Side-chain changes in a minibinder against a KTSC domain-containing protein

The target was a KTSC domain-containing protein from Alphaproteobacteria.

Target sequence: MFRRLVAAAIVMLASPAIARSVDAKFIGSVDLQQFRCTETVSSFVHRICYDAAESRVIVLLRETFYQYCNVDPGTVAAWLGADSKGRFYNQNIKSNAVDGRFDCR

Starting minibinder sequence: MSVKEQLMDLLRKALAAKTSRDFYSYAIDTHDLLIESYVDDEAERKALGDEMIAAVIEGTEEEVREAVKRALKIIEESPD

Computed backbone of the complex, before any changes:
Amino acid sequence: MFRRLVAAAIVMLASPAIARSVDAKFIGSVDLQQFRCTETVSSFVHRICYDAAESRVIVLLRETFYQYCNVDPGTVAAWLGADSKGRFYNQNIKSNAVDGRFDCR
Amino acid sequence: MSVKEQLMDLLRKALAAKTSRDFYSYAIDTHDLLIESYVDDEAERKALGDEMIAAVIEGTEEEVREAVKRALKIIEESPD
Repeated sequence: MFRRLVAAAIVMLASPAIARSVDAKFIGSVDLQQFRCTETVSSFVHRICYDAAESRVIVLLRETFYQYCNVDPGTVAAWLGADSKGRFYNQNIKSNAVDGRFDCR
Repeated sequence: MSVKEQLMDLLRKALAAKTSRDFYSYAIDTHDLLIESYVDDEAERKALGDEMIAAVIEGTEEEVREAVKRALKIIEESPD
């Protein structure tokens, strides 16, 4: 016996650290690694993700992710605390409700 | 009040609303009730809710209003 091929049978438990990229409307793939996401109880607002450093929101509306920019942390806290996240979205976040205030450019 | 009656009441309130804010609030409340009351044999009610809320998110107020009118007609004509 000349040599040893040590096939180390390392059972690697695959880390499921899946890159949390989502496909957002009009902007394509967005990496959610820097976002803090909250699953929300609502009929159509299903997940609110916030990057406080960039003041950027990625929100799951029905089956589609949408992006909003320049969103202060106070607005996100109010949204998360609202009785109806859908009404809050429609009144305070949606582009034509706030004259494009949170549109990304 | 039955679910059908509650839905018609919300849809009629939406169409009678004097402000866009109230109109959208009634439309969103209608969607909430449609989803809450959904069962397998009521897939038509789910489809109506989906149409309305897609227009809320991406459409115009006129598109939402037309979806509300269509939903009201369908619900009024539905059995019990």

All structures and effects on binding described here were computed, and none was measured.

Variant 1. R21T with D50Y left the binder less likely to bind, by the model. In helix 2, binder Arg21 had lain against target Gln91 and hydrogen-bonded to it, whereas the short threonine hardly reached it. In helix 3, Tyr50 touched target Arg62 as the aspartate had, but offered no complementary charge. Either loss could have mattered, and the starting design remained the parent sequence.

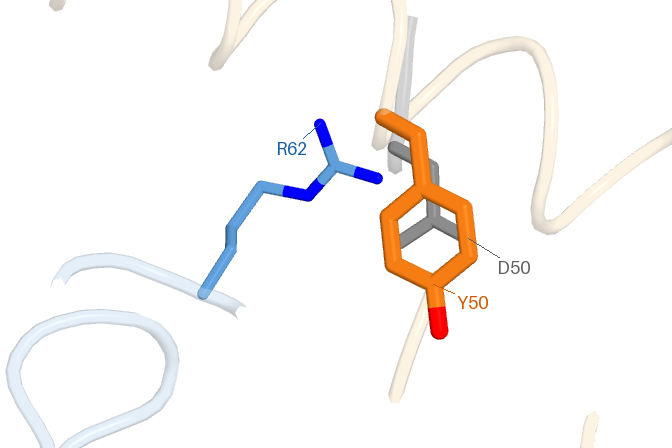
D50Y beside target Arg62, with the old side chain in gray, the new one in orange and the target in blue. Dashes in these pictures mark polar contacts in a single prediction; the text goes by what most predictions agree on, which may be fewer bonds.

Variant 2. With H31T alone, the model judged binding far less likely. Binder His31, in helix 2, had hydrogen-bonded to target Ser43 and rested against both Ser43 and Phe44 in a target loop. Threonine made no lasting contact with the target. Its hydroxyl can form hydrogen bonds, but probably sat too close to the binder's backbone to reach this loop.

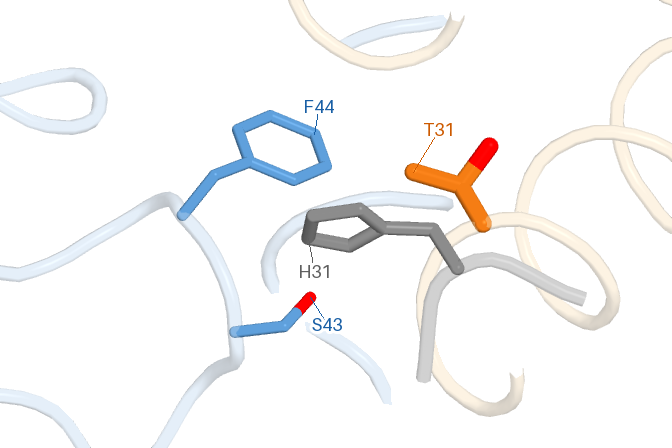
H31T with target Ser43 and Phe44.

Variant 3. The helix 2 mutation D32E made the binder more likely to bind, by the model. Binder Asp32 had hydrogen-bonded to target Ser43, while Glu32 lay against that serine and hydrogen-bonded to target Ser84. Glutamate carries the same charge on a chain one methylene longer, which plausibly let it engage both loop residues. Nearby, target Phe44 gained contact with binder Ile28 and lost it with binder His31. This variant became the parent sequence.

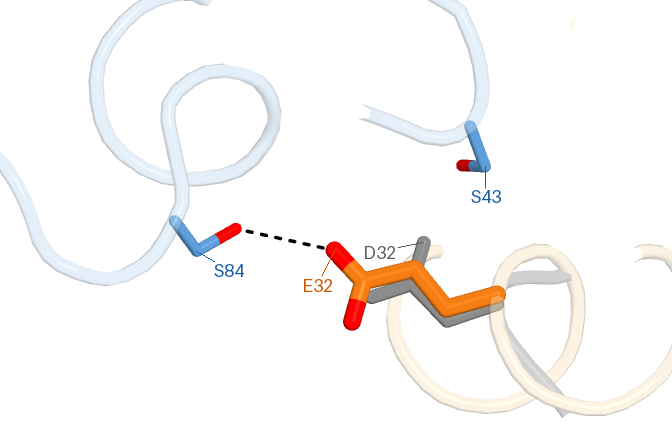
D32E with target Ser43 and Ser84.

Variant 4. Pairing I53E with I57M in helix 3 made predicted binding far less likely. Both binder isoleucines had contacted target Phe44 and Arg62, and Ile57 had also reached target Leu61 and Tyr66. The variant could not be placed reliably on the target, so its contacts were unknown. A charge beside this largely hydrophobic patch may have been costly, as may the exchange of a branched side chain for flexible methionine.

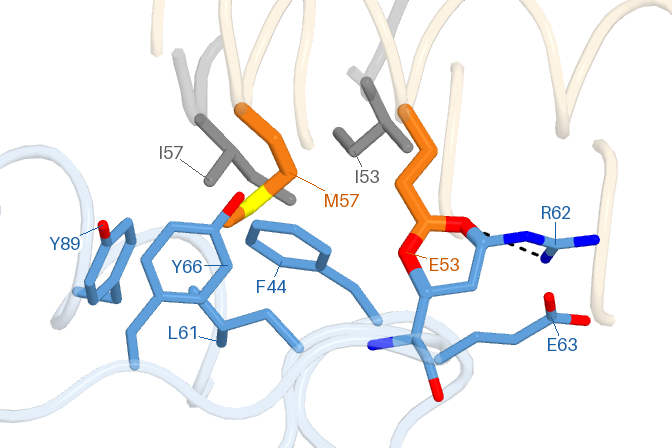
I53E and I57M with target residues including Phe44, Leu61, Arg62 and Tyr66.

Variant 5. A binder carrying R21T and E58I was much less likely to bind, according to the model. Binder Thr21 again only grazed target Gln91. In helix 3, binder Glu58 had formed a salt bridge with target Lys25 and a hydrogen bond with target Tyr66. Isoleucine stayed against the tyrosine but could make neither polar interaction. The bond from binder Glu32 to target Ser84 also disappeared, so several losses may have added up.

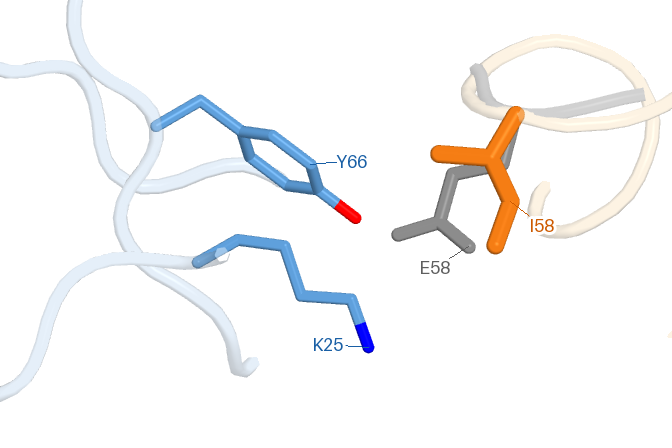
E58I with target Lys25 and Tyr66.

Variant 6. D29V lowered the modelled likelihood of binding. Binder Asp29, in helix 2, had formed a salt bridge with Arg87 on a target helix, and valine merely brushed that arginine. No other contact changed, which suggested that the charge pair itself was useful.

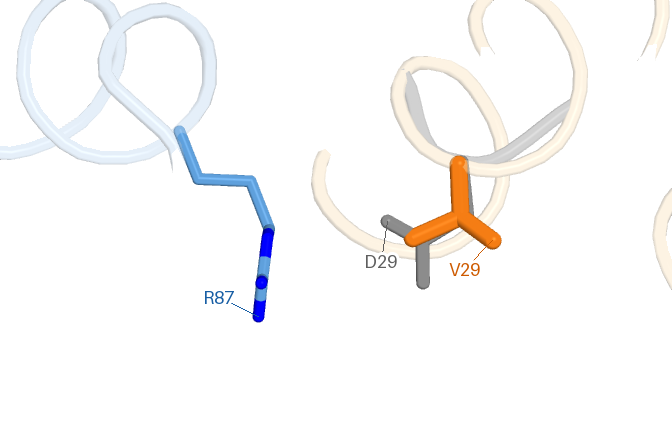
D29V next to target Arg87.

Variant 7. The model rated S25D with H31L, both in helix 2, far less likely to bind. Binder Asp25 kept the serine's hydrogen bond to target Gln91 and added contact with target Arg87. Binder Leu31 leaned on target Phe44 but gave up the histidine's bond to target Ser43. That loss was a reasonable suspect, given variant 2, although binder Lys46 also came near the similarly charged target Arg62.

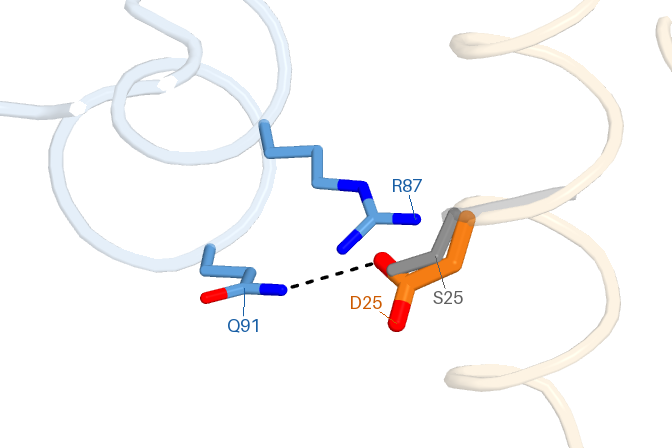
S25D with target Arg87 and Gln91.

Variant 8. After Y24S, binding was far less likely in the model. Binder Tyr24, in helix 2, had rested against target Asn90, while serine scarcely touched target Asn90 and Lys94. Serine retains a hydroxyl but lacks the ring, so the tyrosine's value probably lay in its reach and broad packing surface.

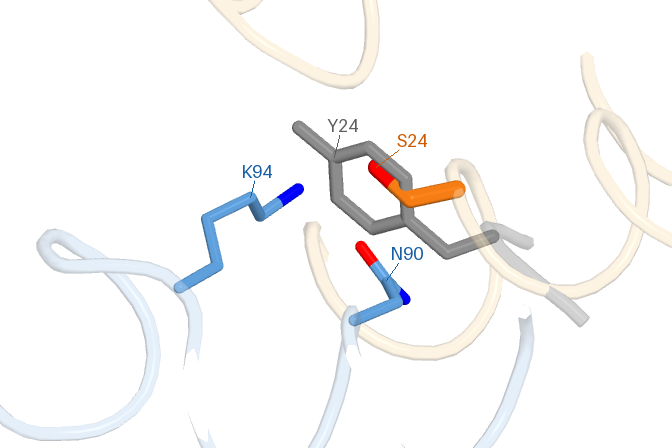
Y24S with target Asn90 and Lys94.

Variant 9. E32I together with I53R gave a design predicted to be much less likely to bind. In the parent sequence, binder Glu32 had engaged target Ser43 and Ser84, and binder Ile53 had sat against target Phe44 and Arg62. No dependable arrangement of the new complex emerged. Isoleucine's side chain cannot hydrogen-bond to a serine, and the new arginine might have repelled target Arg62, but these effects could not be separated.

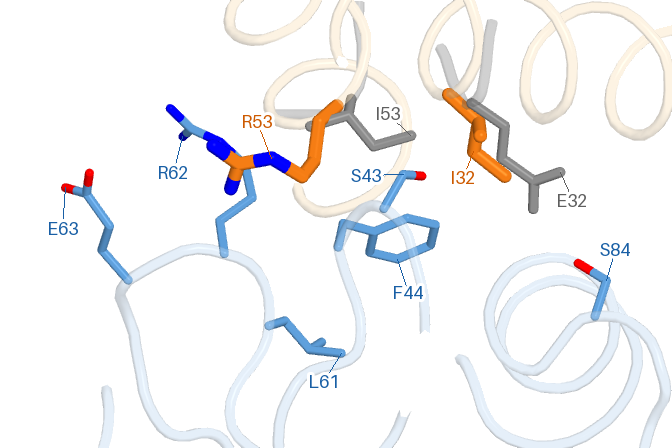
E32I and I53R laid onto the parent's pose, with target residues including Ser43, Phe44, Arg62 and Ser84.

Variant 10. Combining R21I with I53R also made binding far less likely, by the model. The binder's position was again uncertain. Isoleucine at binder position 21 could not have kept the arginine's hydrogen bond to target Gln91. Variants 4, 9 and 10 all put a charge at binder position 53 and all fared badly, hinting that a hydrophobic residue suited the site beside target Phe44, though each carried a second mutation.

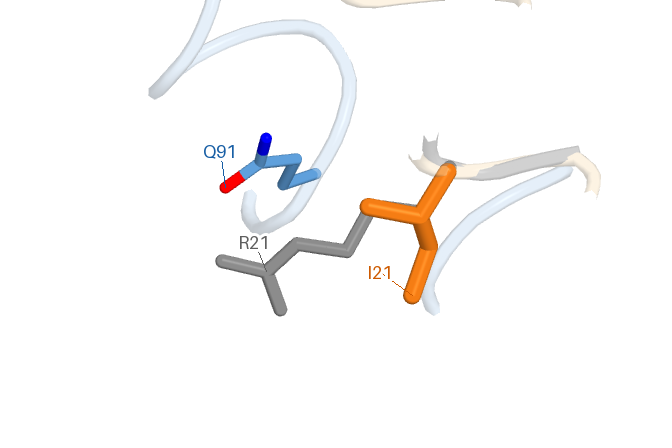
R21I laid onto the parent's pose, beside target Gln91.

Variant 11. With D29Q and V56Y, the computed likelihood of binding fell steeply. Glutamine removed the charge that binder Asp29 had paired with target Arg87. Binder Val56, in helix 3, had made a backbone hydrogen bond with target Lys94, which tyrosine could in principle keep. The large ring may have crowded this close approach, but the predicted complex was too uncertain to show it.

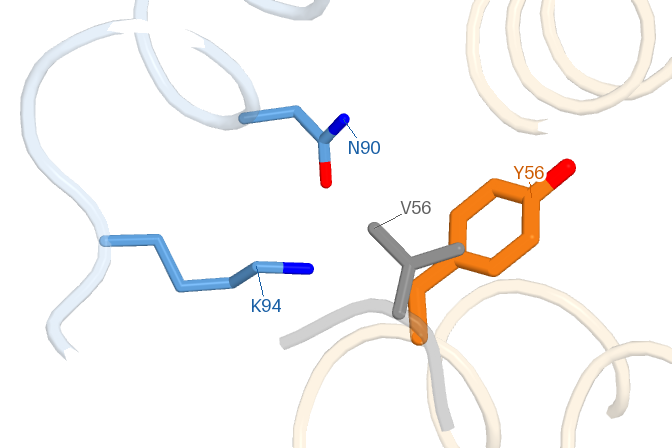
V56Y superimposed on the parent's pose, with target Asn90 and Lys94.

Variant 12. E32R and E58R together left the design far less likely to bind, in the model's estimate. Both mutations reversed a charge. Binder Glu32 had hydrogen-bonded to target Ser84, and binder Glu58 had paired with target Lys25 and bonded to target Tyr66. Repulsion between binder Arg58 and that lysine was one possible cause, although the model settled on no trustworthy binding geometry.

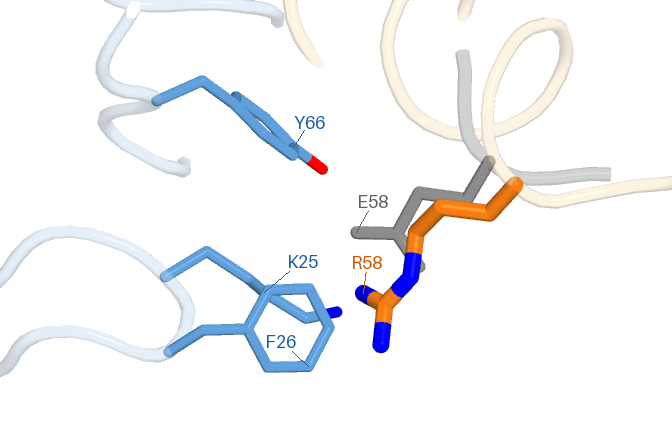
E58R superimposed on the parent's pose, with target Lys25, Phe26 and Tyr66.

Variant 13. The M8E variant was about as likely to bind as the parent sequence, by the model. Binder position 8 lay in helix 1, where neither methionine nor glutamate made a persistent contact with the target. That was consistent with the neutral result, and the mutation was not carried forward.

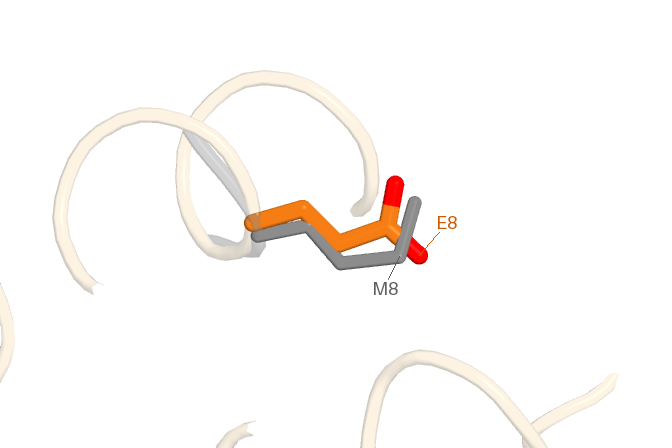
M8E, with no target residue near enough to be drawn.

Variant 14. Y24F with D50G made binding much less likely, as modelled. Binder Phe24 kept the tyrosine's contact with target Asn90. Binder Asp50 had formed a salt bridge with target Arg62 in the parent sequence, and glycine made a backbone hydrogen bond instead. The bond from binder Glu32 to target Ser84 was also lost. The missing charge and glycine's tendency to loosen helices were plausible causes, but a role for the tyrosine hydroxyl could not be excluded.

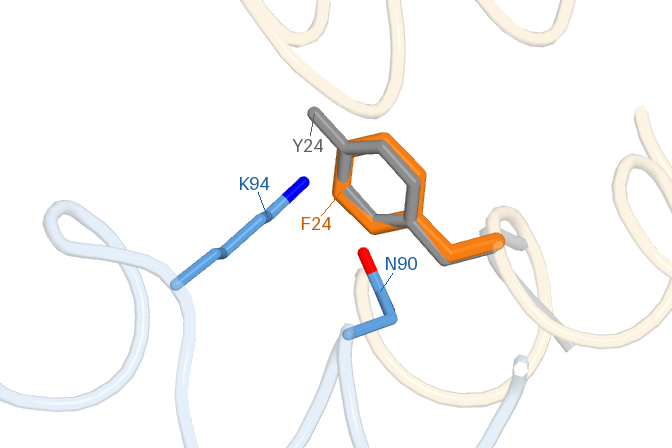
Y24F with target Asn90 and Lys94.

Variant 15. For R21F with D50A, the model found binding far less likely. Binder Phe21 still lay against target Gln91, but without the arginine's hydrogen bond. Binder Ala50 lost the salt bridge and nearly all contact with target Arg62, and binder Ile28 and Ile35 lost packing too. Because alanine suits helices, helix loosening was unlikely to explain every result at position 50, whereas loss of the negative charge was common to all of them.

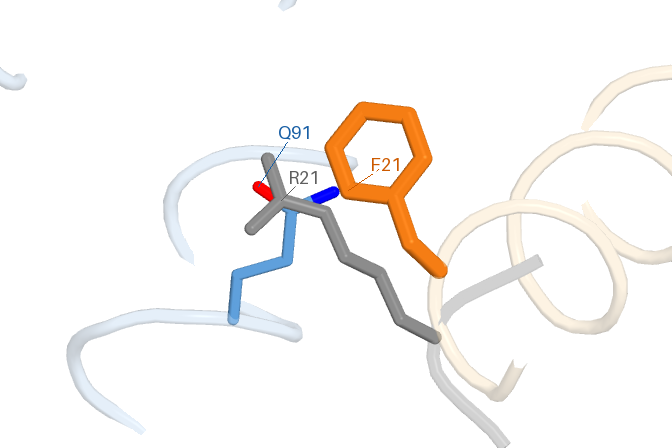
R21F next to target Gln91.

Variant 16. H31N and A54M produced a binder that was less likely to bind, by the model. Binder Asn31 preserved the hydrogen bond to target Ser43 but not the histidine's packing against it. In helix 3, binder Met54 settled against target Arg62, which alanine had only skimmed. The decline was milder than in variants 2 and 7, perhaps because the hydrogen bond survived, though the methionine may also have compensated.

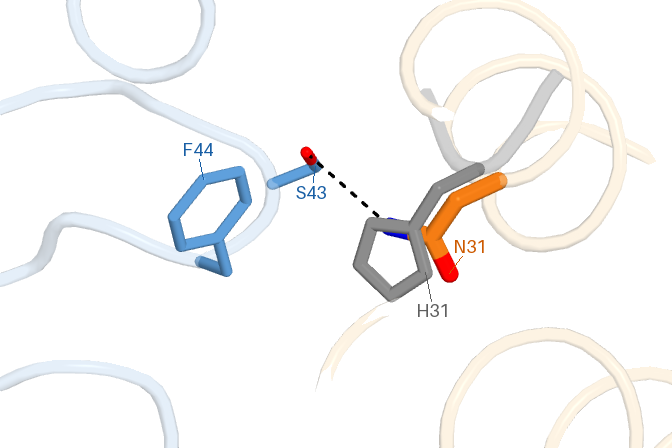
H31N with target Ser43 and Phe44.

Variant 17. With V39P and I75L, the design was more likely to bind, by the model. Binder position 39 lay in a loop and position 75 in helix 4, and neither held a contact with the target before or after. Binder Asp50 lost its packing against target Arg62 while keeping the salt bridge, so the contacts did not explain the gain. Proline may have stiffened the loop, or leucine may have suited the helix better. Both mutations joined D32E in the parent sequence.

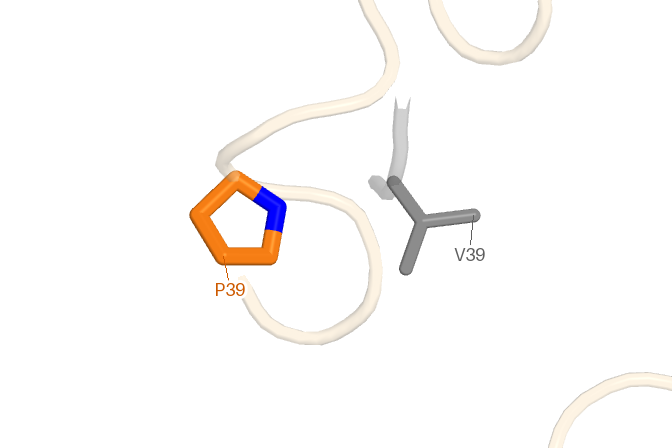
V39P, with the old binder laid onto the new pose and no target residue near enough to be drawn.

Variant 18. H31A made the design far less likely to bind, according to the model. Alanine at binder position 31 lost both the hydrogen bond and the packing that histidine had made with target Ser43. Binder Glu32 shifted its hydrogen bond from target Ser84 to Ser43, and binder Ile35 lost touch with Ser43. The histidine therefore seemed to support its neighbours' contacts as well as making its own, and it was retained.

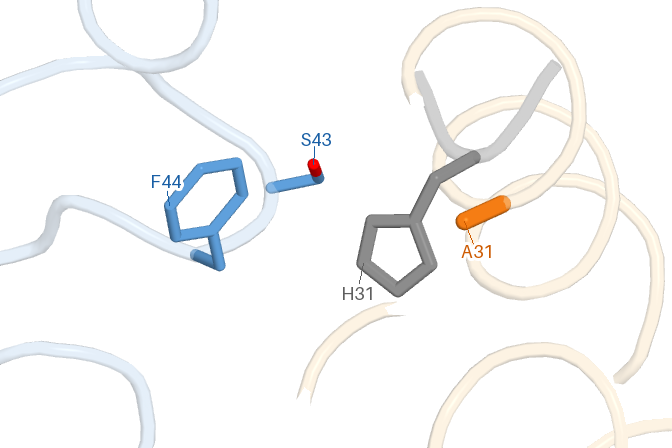
H31A with target Ser43 and Phe44.

The best design overall was variant 17, which carried D32E, V39P and I75L. By the model, it was far more likely to bind than the starting design, and its interface was predicted with confidence.

Final sequence: MSVKEQLMDLLRKALAAKTSRDFYSYAIDTHELLIESYPDDEAERKALGDEMIAAVIEGTEEEVREAVKRALKILEESPD

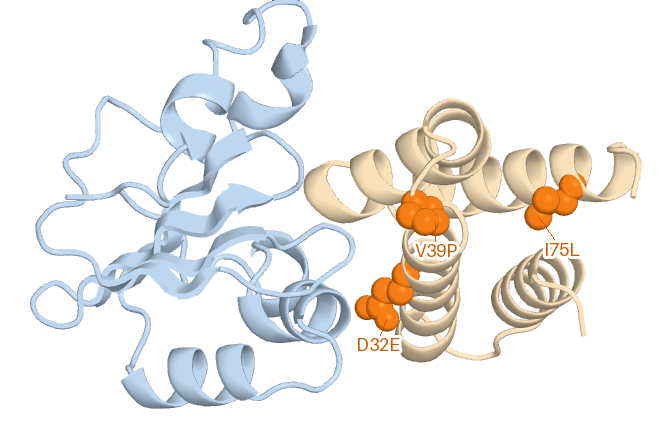
The whole final complex, with the target in pale blue, the binder in pale orange and the side chains that differ from the start as orange spheres.

The predictions favored a binder that met this target through helices 2 and 3, and the clearest evidence came from single mutations in helix 2. Binder position 31 did best with histidine, which both packed against target Ser43 and hydrogen-bonded to it. Binder position 24 called for a large side chain such as tyrosine against target Asn90, and position 29 for an acid facing target Arg87. At binder position 32, glutamate, which reached target Ser84, was preferred to aspartate.

Elsewhere the preferences were less certain, because mutations came in pairs. The predictions favored hydrophobic binder Ile53 and Ile57 around target Phe44, compact binder Val56 near target Lys94, and long, polar binder Arg21 against target Gln91. They also favored acids at binder positions 50 and 58, facing target Arg62 and Tyr66 respectively. The final complex no longer showed the hydrogen bond from binder Arg21 or the salt bridge from binder Glu58 to target Lys25, so neither appeared indispensable. Binder Ser25 bonded to target Gln91, and binder Ile28 and Ile35 supplied packing, though these two isoleucines were never varied. Away from the interface, binder Pro39 and Leu75 were favored as a pair.

The changes to avoid, by these predictions, were shrinking binder Tyr24 or His31 and removing the charge of binder Asp29. More tentatively, the model also disfavored a charge at binder position 53 and the neutralization or reversal of the binder's acids at positions 32, 50 and 58.